The binder covers a largely hydrophobic patch of strands, edged by more polar loops, on germin-like protein subfamily 1 member 16 from vascular plants. It is a 65-residue minibinder that meets this surface mainly through its first helix and second strand.

Target sequence: MVPCGANLPQTHPRASEMLTLISGGSLQFGFVDTQGQAFIDILHPGDVTIVPRGKLHFELNVGNEEANYISALNSQNPGVVTSSVSILTLPLRSVATAFNITQQAVKKLDSTIYASATGLKKTSKSGCVPGRDITVDF

Starting binder: LSAAVVAAIKKAFIAILDEVDRIQDANDPSKPYHVKITRNFEYEIEDGGERKILPIRLSADLYLN

Modelled complex:
Amino acid sequence: MVPCGANLPQTHPRASEMLTLISGGSLQFGFVDTQGQAFIDILHPGDVTIVPRGKLHFELNVGNEEANYISALNSQNPGVVTSSVSILTLPLRSVATAFNITQQAVKKLDSTIYASATGLKKTSKSGCVPGRDITVDF
Amino acid sequence: LSAAVVAAIKKAFIAILDEVDRIQDANDPSKPYHVKITRNFEYEIEDGGERKILPIRLSADLYLN
Repeated sequence: MVPCGANLPQTHPRASEMLTLISGGSLQFGFVDTQGQAFIDILHPGDVTIVPRGKLHFELNVGNEEANYISALNSQNPGVVTSSVSILTLPLRSVATAFNITQQAVKKLDSTIYASATGLKKTSKSGCVPGRDITVDF
Repeated sequence: LSAAVVAAIKKAFIAILDEVDRIQDANDPSKPYHVKITRNFEYEIEDGGERKILPIRLSADLYLN
């Protein structure tokens, strides 16, 4: 994963995931529990994290170096739901209602997101600067 | 890392994840619970014709709600 590369917010409906950072300076990783609480941390080489089965999670390389990691899923068929993409496939008025925004704003958002991607290599509009904001600070 | 080392780490991870799933399934999913995992592993690997020991230490506290 290149600096400022990302895995989009996603779930694995049928598996838990365990990840270890092998090399690279800082990998931001997190998941959201069933009550909507986020557990976010910065991984350094040798650190390990777990995503419980079905939880929404994401990754962002906030370091200056390419992040190399190993991940394992405890199913041969874990599934993937890319949450950002999936939400935007719903009826336009339902999405607009859910976010309390106009249908036009939903269409604009839909035109700018990645269609179905994991391991994205750049986030040019995000304001991510490699090696900047390497702490858990939102 | 060689493909053999990666496979060994993934196999160890899967065993840990299966245990995490059993703990989660044994608890009431409507109630918060805490999981503490500490595992030590050593893997014998061959890298460039040399045998090496790869120590892996896992220590994690999880709050699964």

All structures and binding effects here are computed predictions, not experimental measurements. Each round mutates the best design so far, and residues belong to the binder unless assigned to the target.

## Round 1

Is Asp18 to Asn predicted to be favourable or unfavourable for binding?

Result: Neither; it looks neutral. Both side chains hydrogen-bond from the first helix to target Asn74, suggesting that this contact needs no negative charge. Asp18 stays.

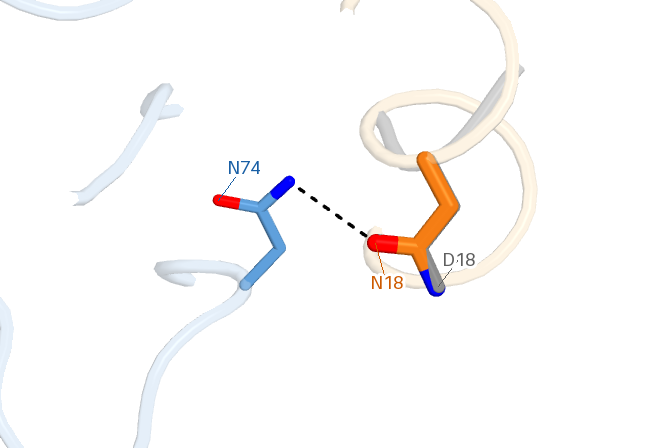
Asp18 to Asn beside target Asn74, with the old side chain gray, the new one orange and the target's residues blue. Throughout, dashed lines are the polar contacts of just the one model drawn; the description keeps to bonds found in a majority of the models.

## Round 2

Is the variant with Ile16 to Phe and Leu17 to Tyr predicted to bind worse than the best design so far?

Result: Yes, it is worse. On the helix, Ile16 touches target Met18, while Leu17 nestles among target Ser16, Glu17, Met18, Leu73 and Asn74. The variant cannot be placed reliably and is dropped. Aromatic rings may crowd this area, though neither mutation is tested alone.

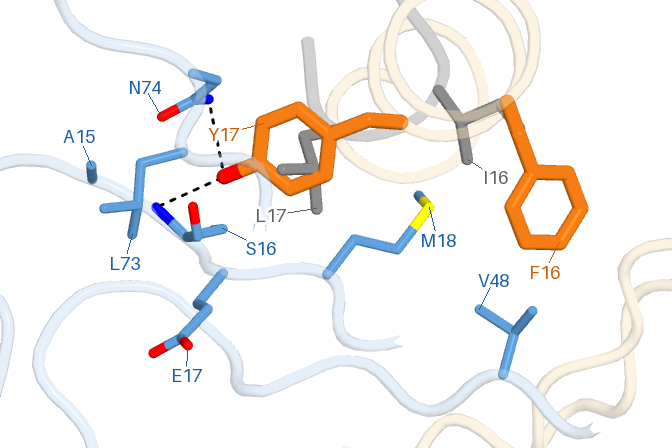
Ile16 to Phe and Leu17 to Tyr near target Ser16, Met18 and Leu73.

## Round 3

Should Ile14 to Val with Leu62 to Ile be considered a downgrade in predicted binding?

Result: No, essentially a lateral move. Helix position 14 still touches target Asn74, and strand position 62 still touches target Ile50. Leu17 gains a backbone hydrogen bond to target Asn74 without evident benefit, and neither mutation is kept.

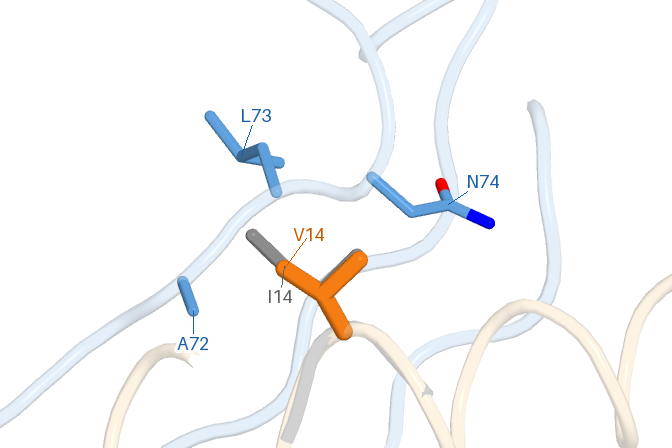
Ile14 to Val near target Ala72, Leu73 and Asn74.

## Round 4

How would you characterise the predicted outcome of Val6 to Thr with Lys10 to Arg?

Result: Improved binding, and both helix mutations carry forward. Thr6 rests against target Ile70 as valine does. Arg10 preserves lysine's packing against target Ile70 and Ala72 and adds a hydrogen bond to the backbone of target Ser71. That bond plausibly helps, but the gain belongs to the pair.

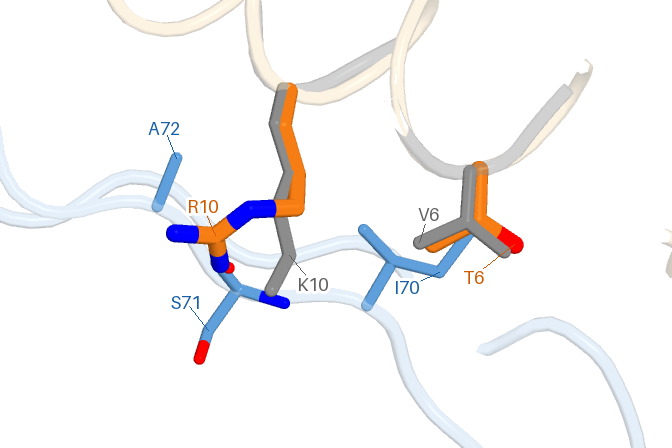
Val6 to Thr and Lys10 to Arg beside target Ile70, Ser71 and Ala72.

## Round 5

Is Leu17 to Val with Gln24 to Phe favourable or unfavourable for modelled binding?

Result: Unfavourable, so both are discarded. Leu17 is well embedded in the interface, whereas Gln24, further along the helix, only grazes target Pro52, Arg53 and Lys55. Valine may lack leucine's reach, but the variant's placement is too uncertain to tell.

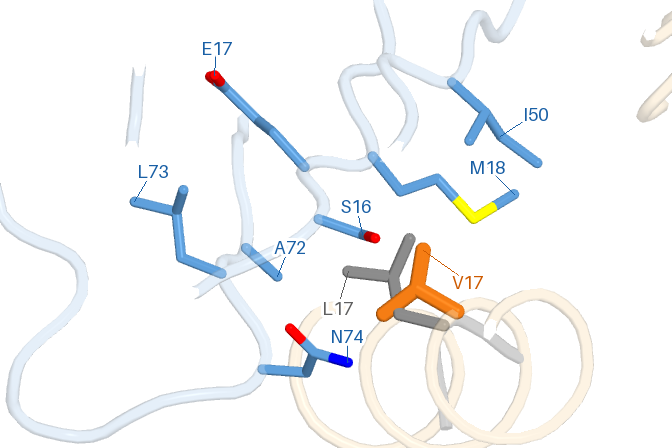
Leu17 to Val among target Ser16, Met18, Leu73 and Asn74.

## Round 6

Is the Asn65 to Val variant expected to bind worse than the best design so far?

Result: Yes, it is worse. Asn65, in the terminal loop, lies against target Asp33, while valine finds no lasting contact. A polar amide probably suits this acidic neighbour better, and Asn65 stays.

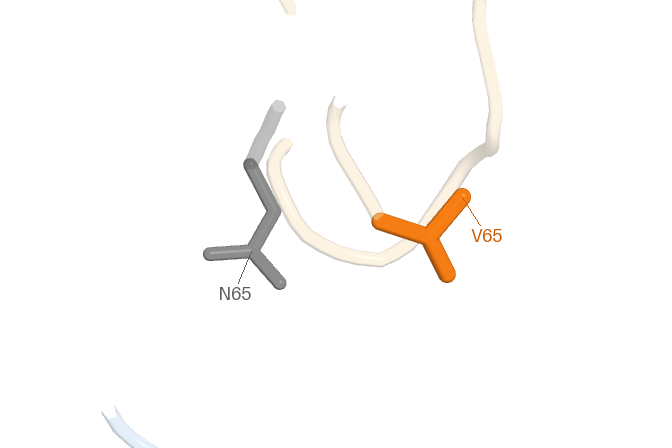
Asn65 to Val, with the earlier binder superimposed on the new pose.

## Round 7

Would Phe13 to Val with Asp25 to Glu count as a downgrade in predicted binding?

Result: Yes, a large one, and neither is kept. From the helix, Phe13 spans target Met18, Leu19, Thr20, Val48 and Ala72, and Asp25 forms a salt bridge with target Arg53. No dependable complex emerges for the variant. Valine may leave a cavity, or the longer glutamate may misalign the bridge.

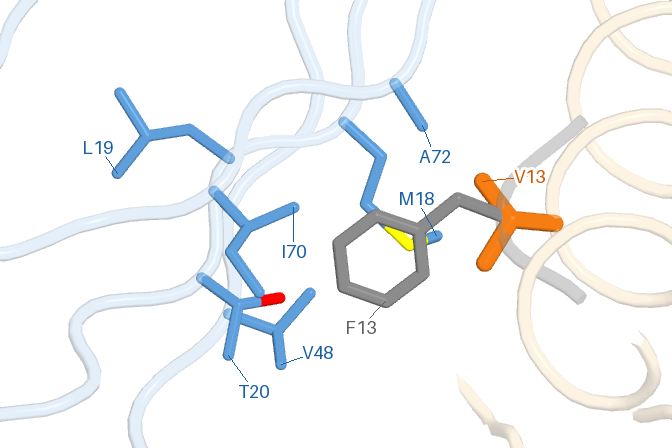
Phe13 to Val near target Met18, Thr20, Val48 and Ala72.

## Round 8

What is the computed binding outcome of Leu64 to Phe with Asn65 to Asp?

Result: Impaired binding, so the pair is dropped. Leu64, on the second strand, contacts target Pro52, and Asn65 contacts target Asp33. The new contacts are uncertain, but the ring could fit poorly or the two aspartates could repel each other.

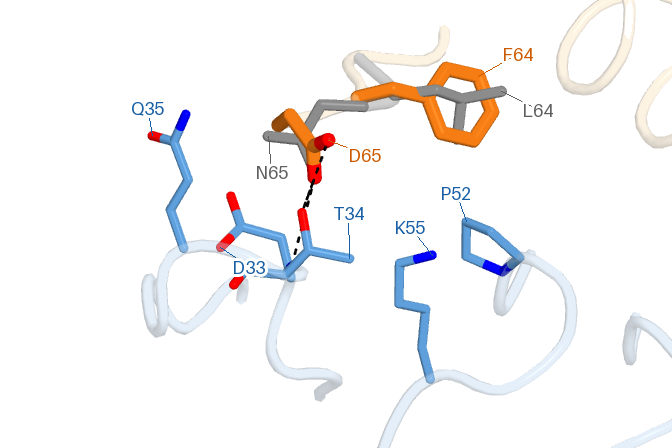
Leu64 to Phe and Asn65 to Asp near target Asp33, Gln35 and Pro52.

## Round 9

Is Phe13 to Ile with Ile16 to Val expected to be favourable or unfavourable for binding?

Result: Strongly unfavourable, and both are rejected. Both original residues press against target Met18, and the variant has no reliable placement. Smaller side chains that branch close to the backbone may cover this patch poorly.

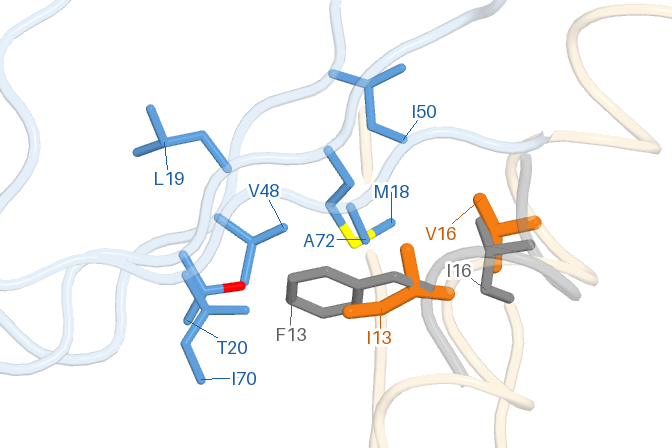
Phe13 to Ile and Ile16 to Val around target Met18, Thr20 and Val48.

## Round 10

Is the Arg10 to Trp variant predicted to bind worse than the best design so far?

Result: Yes, much worse, so Arg10 stays. Arginine lies along target Ile70 and Ala72 and bonds to the backbone of target Ser71. Tryptophan's contacts cannot be established, but its bulky, rigid ring probably cannot reproduce that arrangement.

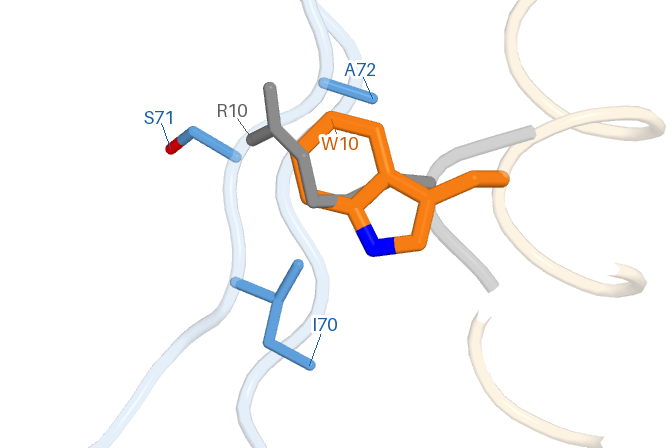
Arg10 to Trp beside target Ile70, Ser71 and Ala72.

## Round 11

Should Leu17 to Glu with Asp25 to Gln be regarded as a downgrade in modelled binding?

Result: Yes, a severe one, and neither carries forward. The pair puts a charge where Leu17 packs against target Met18 and Leu73, and removes the charge with which Asp25 meets target Arg53. Either could hurt, and no trustworthy structure is available to separate them.

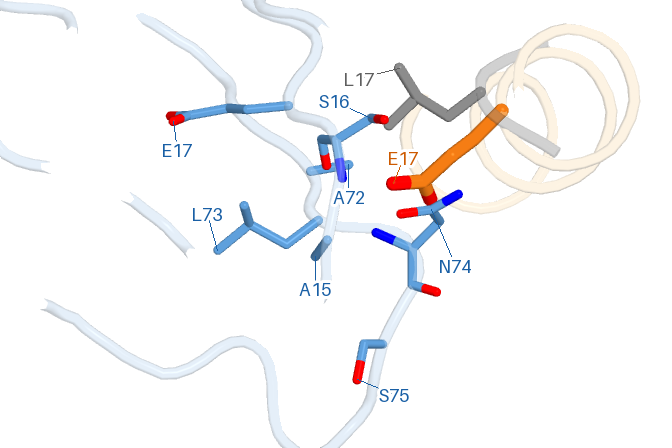
Leu17 to Glu near target Glu17, Leu73 and Asn74, with the variant superimposed on the earlier design's pose.

## Round 12

How would you describe the predicted outcome of Phe13 to Met with Leu58 to Phe?

Result: Improved binding, and both are kept. Met13 retains contact with target Met18, Leu19, Thr20 and Ala72, and trades target Val48 for target Ile70 and Ser71. On the second strand, Leu58 only brushes target Met18, whereas Phe58 packs against it and target Val48. The mutations may be complementary, with the new ring covering what position 13 gives up.

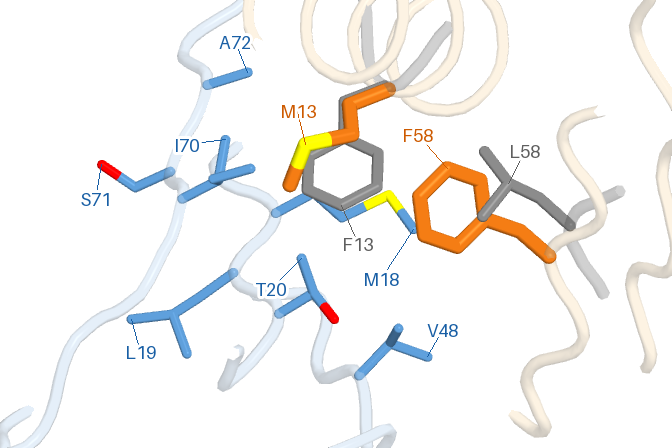
Phe13 to Met and Leu58 to Phe near target Met18, Val48 and Ile70.

## Round 13

Is Arg10 to Tyr with Met13 to Ile favourable or unfavourable for computed binding?

Result: Strongly unfavourable, and both are discarded. The variant cannot be positioned with confidence. It may lose both Arg10's bond to target Ser71 and Met13's broad packing, echoing the earlier variants with an aromatic residue at 10 or isoleucine at 13.

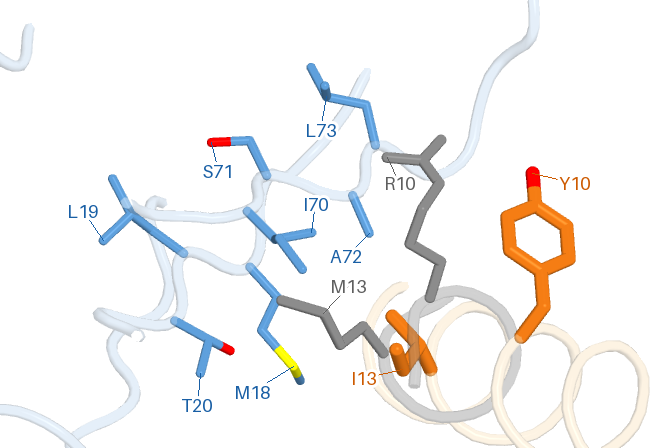
Arg10 to Tyr and Met13 to Ile near target Met18, Ile70 and Ser71.

## Round 14

Is the Asp21 to Trp variant expected to bind worse than the best design so far?

Result: Yes, far worse, so Asp21 stays. This helix residue hydrogen-bonds to target Ser16 and Asn74 and forms a salt bridge with target Arg53. The variant's geometry is uncertain, but a large, uncharged ring is unlikely to sustain that network.

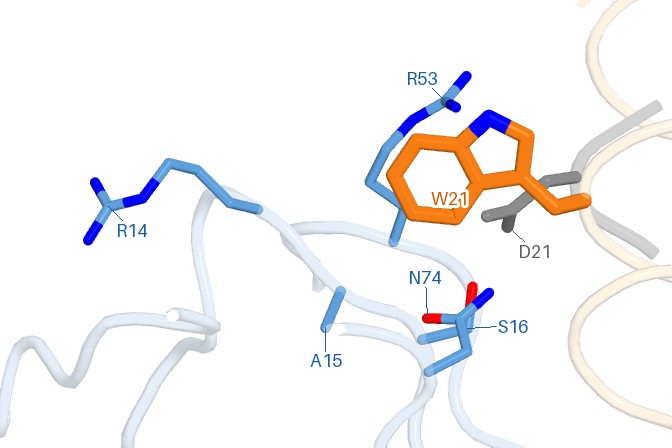
Asp21 to Trp among target Ser16, Arg53 and Asn74.

## Round 15

Would Asn27 to His count as a downgrade in predicted binding?

Result: No, a large upgrade, and it is kept. Neither residue at this loop position touches the target consistently. Elsewhere, Gln24 gains a hydrogen bond to the backbone of target Arg53, Phe58 reaches target Thr20, and Ala60 meets target Val48. The effect seems indirect, and the contacts do not reveal how histidine produces it.

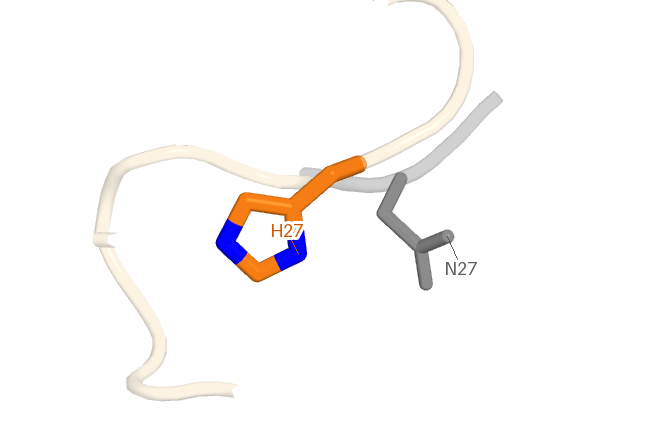
Asn27 to His, with no target residue near enough to be drawn.

## Round 16

What is the modelled binding outcome of Leu17 to Arg with Leu62 to Val?

Result: Greatly impaired binding, and neither is kept. Leu17 packs extensively, including against target Met18, Ala72 and Leu73, while Leu62 only skims target Ile50 and Pro52. Burying a long, charged side chain at 17 seems the likelier cause, though the mutations come together and yield no reliable complex.

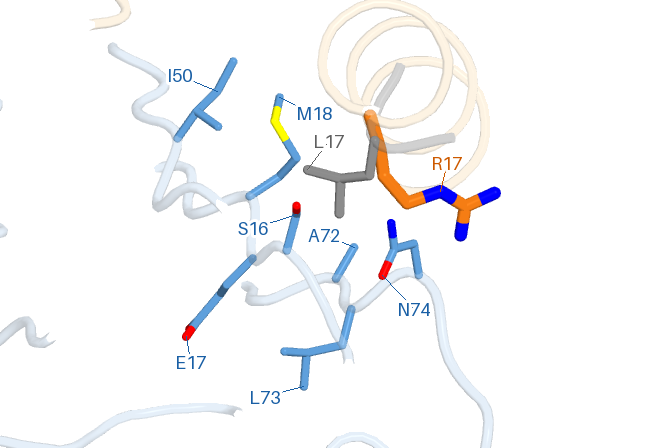
Leu17 to Arg among target Met18, Ala72, Leu73 and Asn74.

## What the target wants

The best design overall carries Val6 to Thr, Lys10 to Arg, Phe13 to Met, Asn27 to His and Leu58 to Phe. It is predicted to bind far better than the starting design, and its interface is modelled with confidence.

Final binder: LSAAVTAAIRKAMIAILDEVDRIQDAHDPSKPYHVKITRNFEYEIEDGGERKILPIRFSADLYLN

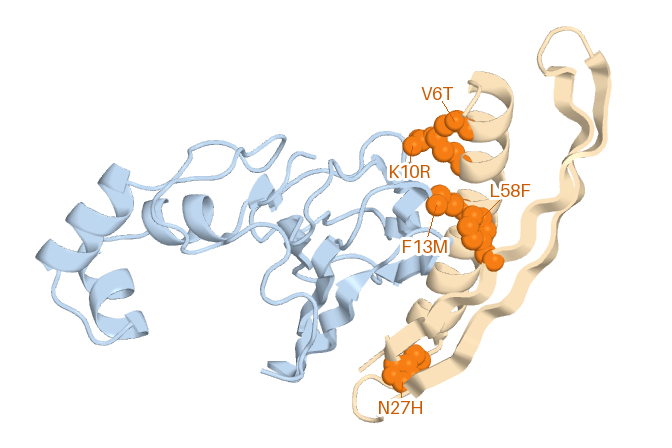
The final complex, with the target pale blue, the binder pale orange and side chains that differ from the start as orange spheres.

The predictions favour a hydrophobic centre of Met13, Leu17 and Phe58, covering the area around target Met18, Val48 and Ala72. Polar contacts frame it: Arg10 bonds to the backbone of target Ser71, the acidic Asp21 and Asp25 pair with target Arg53, and Asn65 meets the target loop from Asp33 to Gln35. His27 is favoured too, so positions outside the contact surface deserve attention.

Conservative mutations at 14, 18 and 62 look neutral. The predictions argue against tryptophan at 10 or 21 and valine at 65. On the less direct evidence of paired mutations, they also disfavour tyrosine at 10, valine or isoleucine at 13, and shorter, aromatic or charged replacements for Leu17.